Engineer: The target is 2-aminomuconate deaminase from leotiomyceta. Its sequence: MSLNGTAYVAQPDAPEPLFHYPQARLAPETPHRVLYVSGIACNRPDGTWPGVSENKNGILSLDIREQTAAALDNIDTIIKSATGGKASVKNLIEATVYIVDMGRDYVGMNEAWNEVFPTRAVAPARATIGVKQLPDPRMIVEIKGSAVVQL
The starting antibody, heavy chain then light, each numbered sequentially: VH: QVQLVQSGAEVKKPGASVKVSCKASGYTSRYMIISWVRQAPGQGIEWMGWILRVFDYANYAQKVQGRVTMTTDRSTSTAYMDLRSLRSDDTAVYYCARGIYGDGPSDSSSLYMAVWGQGTTVTVSS VL: DVVMTQSPLSLPVTLGQPASISCRSSQSLLSYYGTQYLNWFQQRPGQSPRRLIYKGSNRSSGVPDRFSGSGSGTDFTLKISRVEAEDVGFYYCMQTRYDPFTFGGGTKVEIK

This is the structural model for those sequences.
């Protein structure tokens, strides 16, 4: 049982999948509020861009693992700040991951995701959607979701 | 876990192509990643790339990009590595390798190169 | 490309004694959440490589507990606490943090 309700797994005896998410999640039975989180990318309020680097010739290198980790860390900070520390990224109950290049980056995105959500039992219900672009060409992933905050 | 069985040894002339197969027996996920590496005689191991079955997306090492094509066949659970315009320095043993699922409460999943095929010797000579 | 440097290149060992192999990367292999993207492989004479260690320190299923991995960031070590005859062969480190994935040059372990 996790902070984000109860996972539904259609085949609970099946091996742990390579990429972690349940088929669904039920919200907690206890009193709670829902916190709706905007789409969040890797860029930080201090102007830094984890997972974005530039060589001497101005050519960008975009790291899907670092951007995913930073986006989830940014979500964690937002949830903590909005809830006075009562909730965190562990309280995400559902999320949508927007990714610019599904073929190239699906594996790396999920590697970073699995570090944050180590089993399907604790992971939010999830969709992953390929998009043509995000609102900055440096962004290759953006995550939107909802958290449950127990009262 | 799933065993990987590769195709047999090949002898080729410079300029030819070779297609090495890697068959997974048993259950495989559509999200399975098959990696390809090679080892020239008396040399270390060189990564060639990986393929993600669900999208048929291959991530190639720059050194072989343009000469290599990695594919999968879902109906036979087989991955292929096709190397074209062969040169004598392509002589090597070629390996496929895959990740593993977690099999129980104490087992963890691993994405890359956990289980290896037996190897396929490719000899390129005039 | 991330350069993986192994030392020593050749490691003569005495049965029953410890052995240690070093691997250094040209860039940190540490993720934001603390994962070390470093693996160790063993290749016995005439055989396919076999993974021993993943994520820096985790032993693969079926690998004897005399093998252990340690280190962080750029410096990693594979230890064999008591060398046995079947430990003869080549050992390789490999990083999966950055494309392309790269291997160390290998360390040959052989009995004195």
């Amino acid at each position: 049982m996790s902070l984000n309700g109860t996972a539904y797994v259609a085949q609970p005896d099946a091996p742990e999948p390579l990429f972690h998410y349940p088929q669904a999640r039920l919200a907690p039975e206890t009193p709670h509020r829902v916190l709706y989180v905007s789409g969040i990318a890797c860029n930080r309020p201090d102007g830094t861009w984890p997972g974005v680097s530039e060589n001497k010739n101005g050519i960008l290198s975009l790291d899907i693992r670092e951007q995913t980790a930073a986006a989830l860390d940014n979500i964690d900070t937002i949830i903590k700040s909005a809830t006075g520390g009562k909730a965190s990224v562990k309280n995400l109950i559902e999320a949508t991951v927007y990714i610019v290049d599904m073929g190239r980056d699906y594996v790396g995105m999920n590697e970073a995701w699995n570090e944050v959500f180590p089993t399907r039992a604790v992971a939010p219900a999830r969709a992953t959607i390929g998009v043509k672009q995000l609102p900055d060409p440096r962004m290759i992933v953006e995550i939107k979701g909802s958290a449950v905050v127990q009262l | 876990q799933v065993q990987l069985v590769q195709s047999g040894a090949e002898v080729k002339k410079p300029g030819a192509s070779v297609k090495v197969s890697c068959k997974a027996s048993g259950y495989t996920s559509r999200y399975m990643i098959i990696s390809w590496v090679r080892q020239a005689p008396g040399q270390g191991i060189e990564w060639m790339g990986w393929i993600l079955r669900v999208f048929d997306y291959a991530n190639y090492a720059q050194k072989v990009q343009g000469r290599v094509t990695m594919t999968t066949d879902r109906s036979t659970s087989t991955a292929y590595m096709d190397l074209r315009s062969l040169r004598s320095d392509d002589t090597a043993v070629y390996y496929c390798a895959r990740g593993i699922y977690g099999d129980g409460p104490s087992d963890s999943s691993s994405l890359y190169m956990a289980v290896w095929g037996q190897g396929t010797t490719v000899t390129v000579s005039s | 490309d991330v350069v993986m440097t192994q030392s020593p290149l050749s490691l003569p060992v005495t049965l029953g004694q410890p052995a240690s192999i070093s691997c250094r990367s040209s860039q940190s292999l540490l993720s934001y959440y603390g994962t070390q993207y470093l693996n160790w492989f063993q290749q016995r004479p005439g055989q396919s490589p076999r993974r021993l260690i993943y994520k820096g320190s985790n032993r693969s299923s079926g690998v004897p507990d005399r093998f252990s991995g340690s280190g962080s960031g750029t410096d990693f070590t594979l230890k064999i606490s008591r060398v046995e005859a079947e430990d003869v062969g080549f050992y390789y480190c490999m990083q999966t943090r950055y494309d392309p994935f790269t291997f160390g040059g290998g360390t040959k372990v052989e009995i004195k």

Analyst: Every structure and every effect we discuss is computed, by comparing how a structure-prediction model rates the interfaces, and none of it is measured.

Engineer: What's the likely effect of L111W in the heavy chain?

Analyst: Likely no real change in binding, so the starting design stays the parent. Leu111 sits in CDR-H3 and packs on the target's Leu18, Phe19 and Glu111. Trp111 keeps Leu18 and Glu111 but trades Phe19 for Val107. Heavy Tyr112 also reaches Val107, while heavy Trp50 and Leu52 let go of it and heavy Tyr101 loses Pro15. Both side chains are nonpolar, so the swap probably just redistributes similar packing.

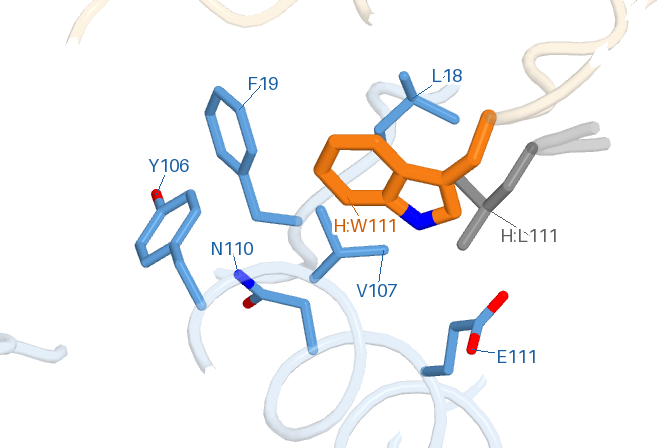
Heavy L111W, with the old side chain in gray, the new one in orange, and the target's Leu18, Phe19, Tyr106, Val107, Asn110 and Glu111 in blue. Only one of the repeated predictions is pictured each time, with dashes for its possible hydrogen bonds; a bond that most other predictions lack is treated as absent in the text.

Engineer: Tell me plainly whether heavy I33R helps or harms the binder's binding.

Analyst: Harms, by the prediction, and the parent is unchanged. Ile33, in CDR-H1, packs on the target's Val107. Arg33 still does, but its positive charge now lies close to the target's Arg65, and that repulsion is a plausible reason for the loss. Heavy Tyr112 gains a hydrogen bond to Arg65, yet contacts from heavy Trp50, Leu52 and Tyr101 disappear.

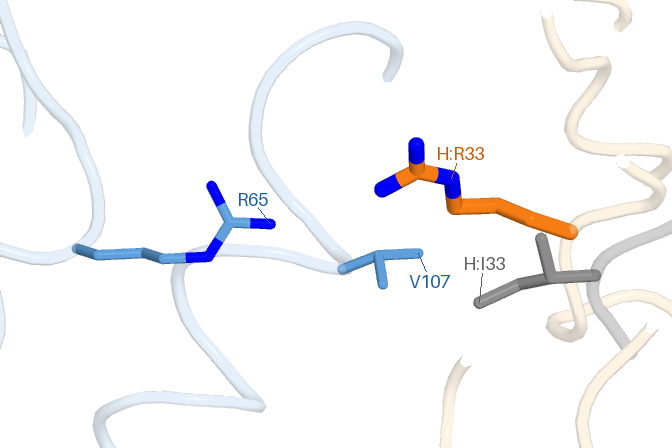
Heavy I33R beside the target's Arg65 and Val107.

Engineer: Would heavy Y31W, S109F and Y112K, together with light T35N, tighten or loosen the grip on the target?

Analyst: Loosen it, with a large predicted loss, so this variant is dropped. In the parent, heavy Tyr31 packs on the target's Phe19 and Tyr106. Heavy Ser109 hydrogen-bonds to the backbone of Glu16 and Pro17, and heavy Tyr112 and light Thr35 each hydrogen-bond to a glutamate, Glu111 and Glu115 respectively. The model can't place the variant reliably, so there are no new contacts to read, and the blame can't be divided among the four substitutions.

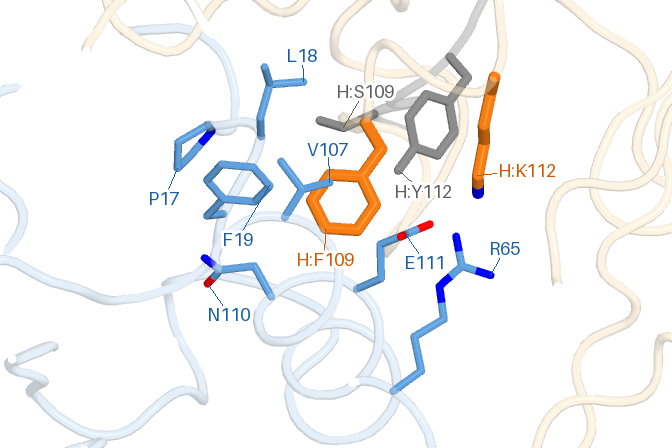
Heavy S109F and Y112K, the variant laid onto the earlier design's pose, with the target's Pro17, Leu18, Phe19, Arg65, Val107, Asn110 and Glu111.

Engineer: What's the likely effect of heavy F55M with light T96Y?

Analyst: Likely no real change, and the parent stands. Met55, in CDR-H2, packs on the target's Met102 and Tyr106 just as Phe55 does, perhaps because both are large and nonpolar. In CDR-L3, Thr96 gives up its backbone hydrogen bond to the target's Arg65, and Tyr96 makes only marginal contact there and with Glu111. Light Tyr32 gains Arg44, while heavy Leu52 loses Tyr106.

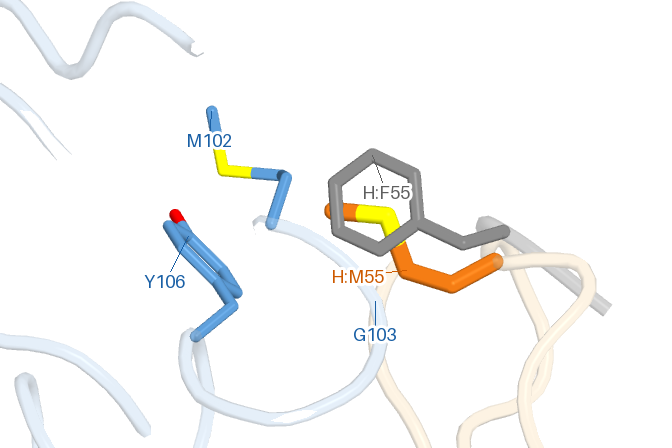
Heavy F55M with the target's Met102, Gly103 and Tyr106.

Engineer: Tell me plainly whether heavy F55N plus Y57N helps or harms the binder's binding.

Analyst: Harms, and the predicted loss is large, so neither is kept. Both positions are in CDR-H2. Phe55 packs on the target's Met102 and Tyr106, and Tyr57 on Gly103 and Arg104. Asparagine is smaller and polar, so lost aromatic packing is a reasonable suspicion. But the variant has no dependable pose, and the two substitutions can't be separated.

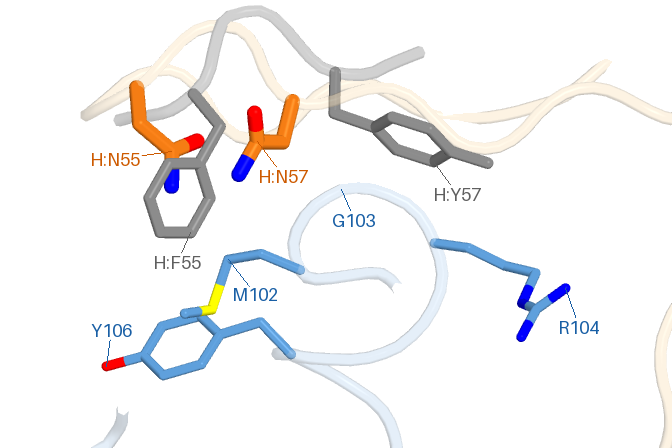
Heavy F55N and Y57N with the target's Met102, Gly103, Arg104 and Tyr106.

Engineer: Would heavy L52Y with Y112H tighten or loosen the grip on the target?

Analyst: Loosen it, by the prediction, so the parent holds. Tyr52, in CDR-H2, keeps the target's Tyr106 and Val107 and adds Phe19. In CDR-H3, Tyr112 had a hydrogen bond to Glu111 and packed on it, whereas His112 only grazes Glu111 and Val107. That lost bond may outweigh the added packing, though the pair was changed together. Heavy Ser108 gains a hydrogen bond to the backbone of Pro118, and heavy Tyr31 loses Tyr106.

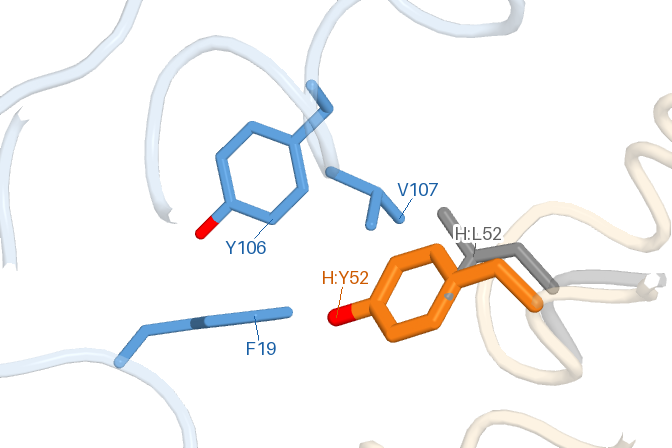
Heavy L52Y with the target's Phe19, Tyr106 and Val107.

Engineer: What's the likely effect of heavy M32D, G104P and P105D, combined with light S31L?

Analyst: Likely a gain in binding, and all four are carried forward into a new parent. Light Ser31, in CDR-L1, had a hydrogen bond to the target's Glu115. Leu31 instead packs on Arg65, Ala69, Ala112 and Glu115. Heavy residue 32 stays at the fringe of Leu18, and heavy 104 and 105 have no steady target contact before or after. Leu31's nonpolar packing is therefore the clearest visible change, but nothing here isolates it as the cause. Some contacts go too, including light Tyr32's hydrogen bond to Asp73.

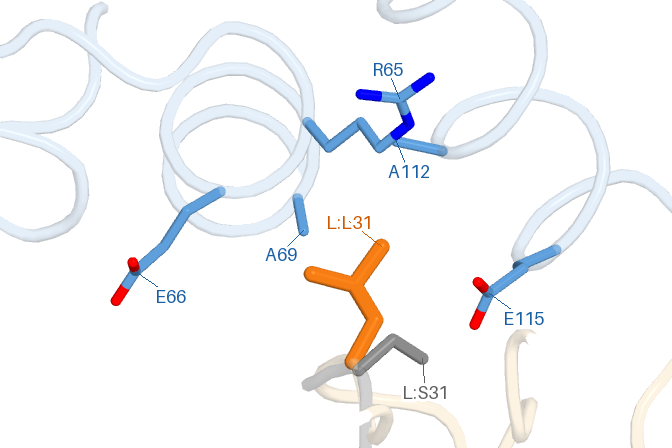
Light S31L with the target's Arg65, Glu66, Ala69, Ala112 and Glu115.

Engineer: Tell me plainly whether heavy I33V helps or harms the binder's binding.

Analyst: Neither, really, according to the prediction, so Ile33 stays. Val33 packs on the target's Val107 as Ile33 did, and heavy Leu111 now reaches Val107 as well. The two side chains are both nonpolar and close in size, which probably explains the even result.

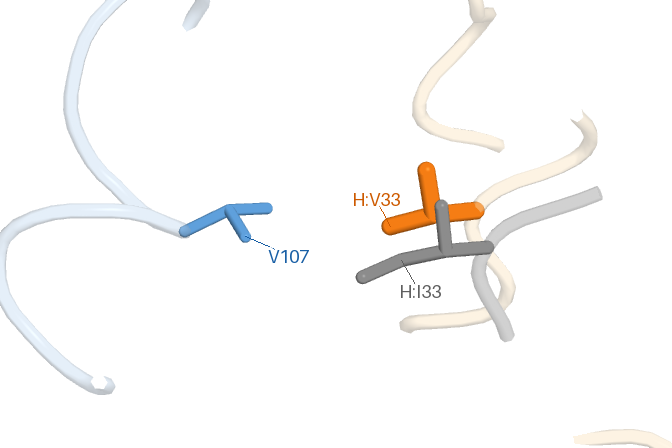
Heavy I33V with the target's Val107.

Engineer: Would heavy Y27M and D32L, with light L31R and Y98R, tighten or loosen the grip on the target?

Analyst: Loosen it, by a large predicted margin, and all four are dropped. Light Arg31 forms a salt bridge with the target's Glu115 but sits near the like-charged Arg65 and loses the packing on Ala69 and Ala112. Light Arg98 gains a salt bridge with Asp63. Heavy Met27 has no steady contact, as before, and heavy Leu32 loses a marginal one. Repulsion from Arg65 may contribute, but the contacts don't fully explain so large a drop.

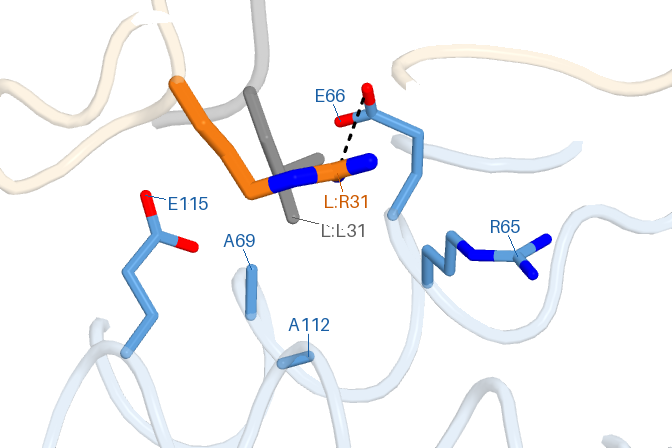
Light L31R with the target's Arg65, Glu66, Ala69, Ala112 and Glu115.

Engineer: What's the likely effect of heavy Y31E?

Analyst: Likely a gain in binding, and Glu31 joins the parent. In CDR-H1, Tyr31 packed on the target's Phe19 and Tyr106. Glu31 keeps Phe19, gives up Tyr106, and adds both packing on Leu18 and a side-chain hydrogen bond to Leu18's backbone. That new polar contact is the likely reason, and here the substitution stands alone, so the predicted gain belongs to it.

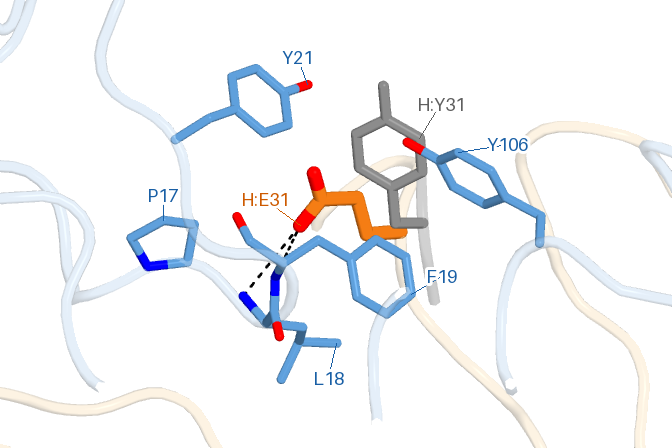
Heavy Y31E with the target's Pro17, Leu18, Phe19, Tyr21 and Tyr106.

Engineer: Tell me plainly whether heavy Y101D with S109G helps or harms the binder's binding.

Analyst: Harms, by the prediction, so both original residues stay. In CDR-H3, Tyr101 packs on the target's Pro15 and Leu18, and Ser109 on Leu18. Asp101 and Gly109 have no steady target contact, and heavy Gly102 loses its backbone hydrogen bond with Glu16. Heavy Ile33 and Ile100 pick up Leu18, and heavy Ser108 bonds to His20. The lost packing probably matters more, though the two substitutions share the blame.

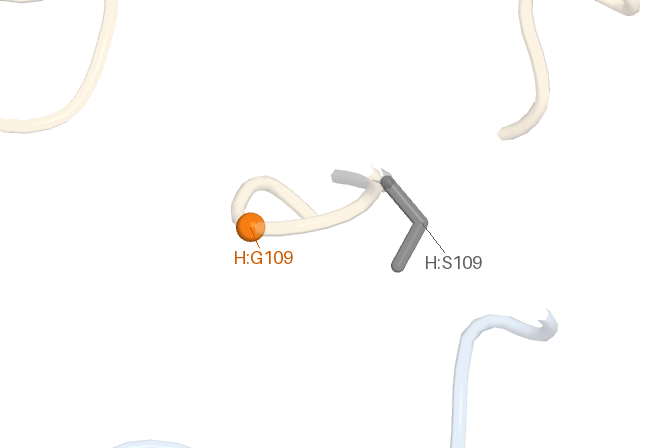
Heavy S109G, the old binder laid onto the new pose, with no target residue close enough to be drawn.

Engineer: Would heavy D103P with light Y32I tighten or loosen the grip on the target?

Analyst: Tighten it, by the prediction, and both go into the parent. Light Tyr32, in CDR-L1, had a hydrogen bond to the target's Arg44 and packed on Ala69, Ala70 and Asp73. Ile32 keeps only Ala69. Heavy Pro103 lightly touches Glu16, and nearby heavy Asp105 and Ser109 each gain a hydrogen bond to Glu16, the first through its own backbone. Those CDR-H3 bonds may offset what Ile32 gives up, but the pair can't be split.

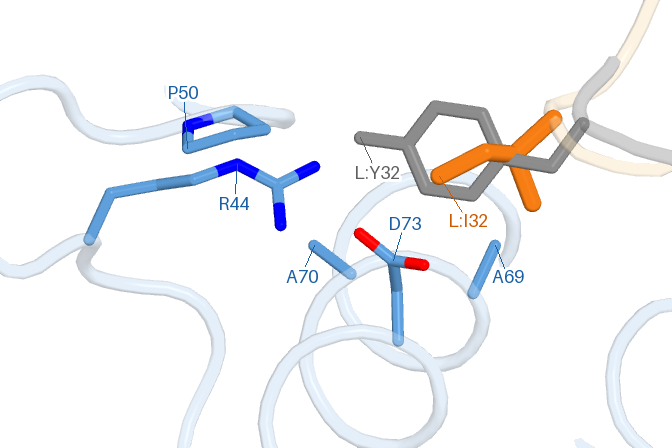
Light Y32I with the target's Arg44, Pro50, Ala69, Ala70 and Asp73.

Engineer: What's the likely effect of light T35V?

Analyst: Likely no real change, so Thr35 remains. In CDR-L1, Thr35 hydrogen-bonds to the target's Glu115 through both backbone and side chain, and packs on it. Val35 keeps only the packing. As the two are similar in size, that preserved packing may be enough for the prediction. Heavy Pro104 also gains Ala14.

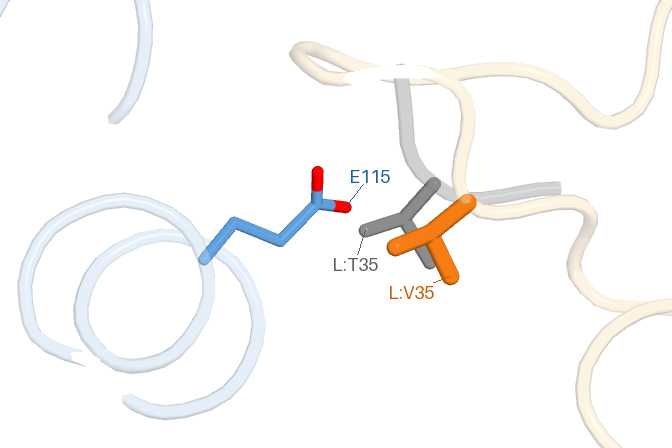
Light T35V with the target's Glu115.

Engineer: Tell me plainly whether heavy L111Y with light Y33V helps or harms the binder's binding.

Analyst: Neither, really, as predicted, and the parent is unchanged. Heavy Tyr111 adds packing on the target's Phe19 and Val107, plus hydrogen bonds to Leu18's backbone and to Asn114. Light Val33 loses every steady contact Tyr33 had, including a backbone hydrogen bond to Glu115. The new contacts may balance the lost ones, but the pair hides each separate effect.

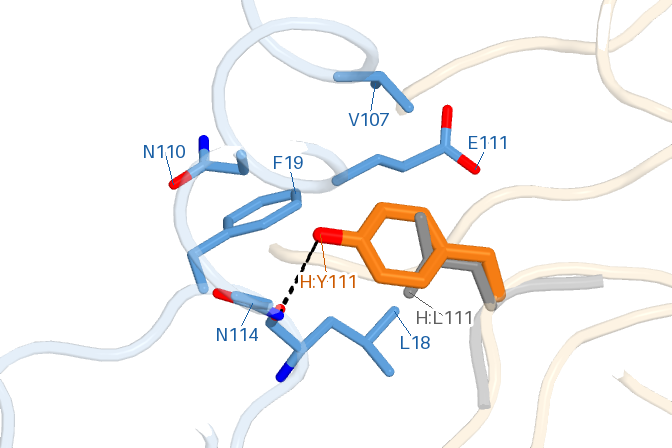
Heavy L111Y with the target's Leu18, Phe19, Val107, Asn110, Glu111 and Asn114.

Engineer: Would heavy E31R, Y101T, P104E and D105E together tighten or loosen the grip on the target?

Analyst: Loosen it, with a large predicted loss, so none is kept. Arg31 loses Glu31's hydrogen bond to the target's Leu18 backbone and keeps only Phe19. Thr101 keeps Leu18 but loses Pro15. Glu104 drops Asp13, and Glu105 drops the backbone hydrogen bond to Glu16. Fewer contacts with the loop from Asp13 to Leu18 probably explain much of it, though the four can't be ranked.

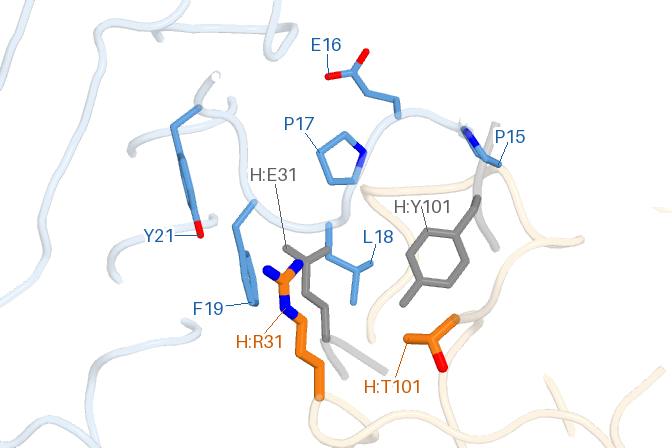
Heavy E31R and Y101T with the target's Pro15, Glu16, Pro17, Leu18, Phe19 and Tyr21.

Engineer: What's the likely effect of light Y33A?

Analyst: Likely no real change, so Tyr33 stays. Ala33 retains the backbone hydrogen bond to the target's Glu115 and packing on it, losing only Val116. The large aromatic side chain is probably not essential here.

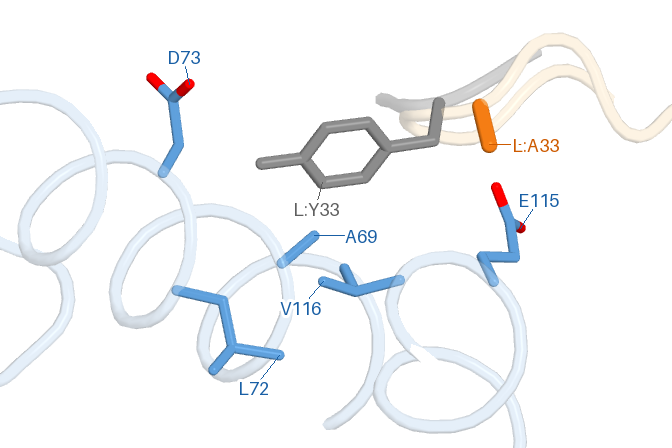
Light Y33A with the target's Ala69, Leu72, Asp73, Glu115 and Val116.

Engineer: Which design is best overall?

Analyst: The parent from heavy D103P with light Y32I, predicted to bind far better than the start. It carries heavy Y31E, M32D, D103P, G104P and P105D, and light S31L and Y32I.
The final design, heavy chain then light: VH: QVQLVQSGAEVKKPGASVKVSCKASGYTSREDIISWVRQAPGQGIEWMGWILRVFDYANYAQKVQGRVTMTTDRSTSTAYMDLRSLRSDDTAVYYCARGIYGPPDSDSSSLYMAVWGQGTTVTVSS VL: DVVMTQSPLSLPVTLGQPASISCRSSQSLLLIYGTQYLNWFQQRPGQSPRRLIYKGSNRSSGVPDRFSGSGSGTDFTLKISRVEAEDVGFYYCMQTRYDPFTFGGGTKVEIK

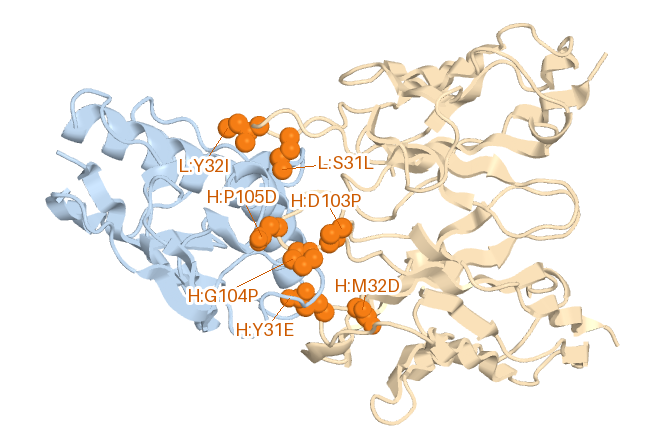
The whole final complex, target pale blue and binder pale orange, with side chains that differ from the start as orange spheres.

Engineer: What does this target want from a binder?

Analyst: The predictions favor a heavy chain that holds the target's loop from Asp13 to Phe19. At heavy 31, glutamate is the best-supported choice, since it gains on its own by bonding to Leu18's backbone. Heavy 101 and 109 seem to suit tyrosine and serine, though their replacements were only tried in company. Heavy 33 wants a modest nonpolar side chain against Val107, and arginine there is disfavored near Arg65.

Heavy 55 appears to want a large nonpolar side chain for Met102 and Tyr106: methionine holds up, while asparagine fails alongside Y57N. Heavy 111 tolerates leucine or tryptophan, and tyrosine in a pair. Heavy 112 probably does best as tyrosine, bonding to Glu111, but lysine and histidine were never tested alone.

On the light chain, leucine at 31 looks favorable against Ala69 and Ala112, and arginine looks risky, both judged from combined substitutions. Isoleucine at 32 is acceptable within a winning pair. Positions 33 and 35 are forgiving: alanine and valine, respectively, change little. Above all, the predictions advise against placing new positive charge near Arg65 or stripping contacts from the Asp13 to Phe19 loop.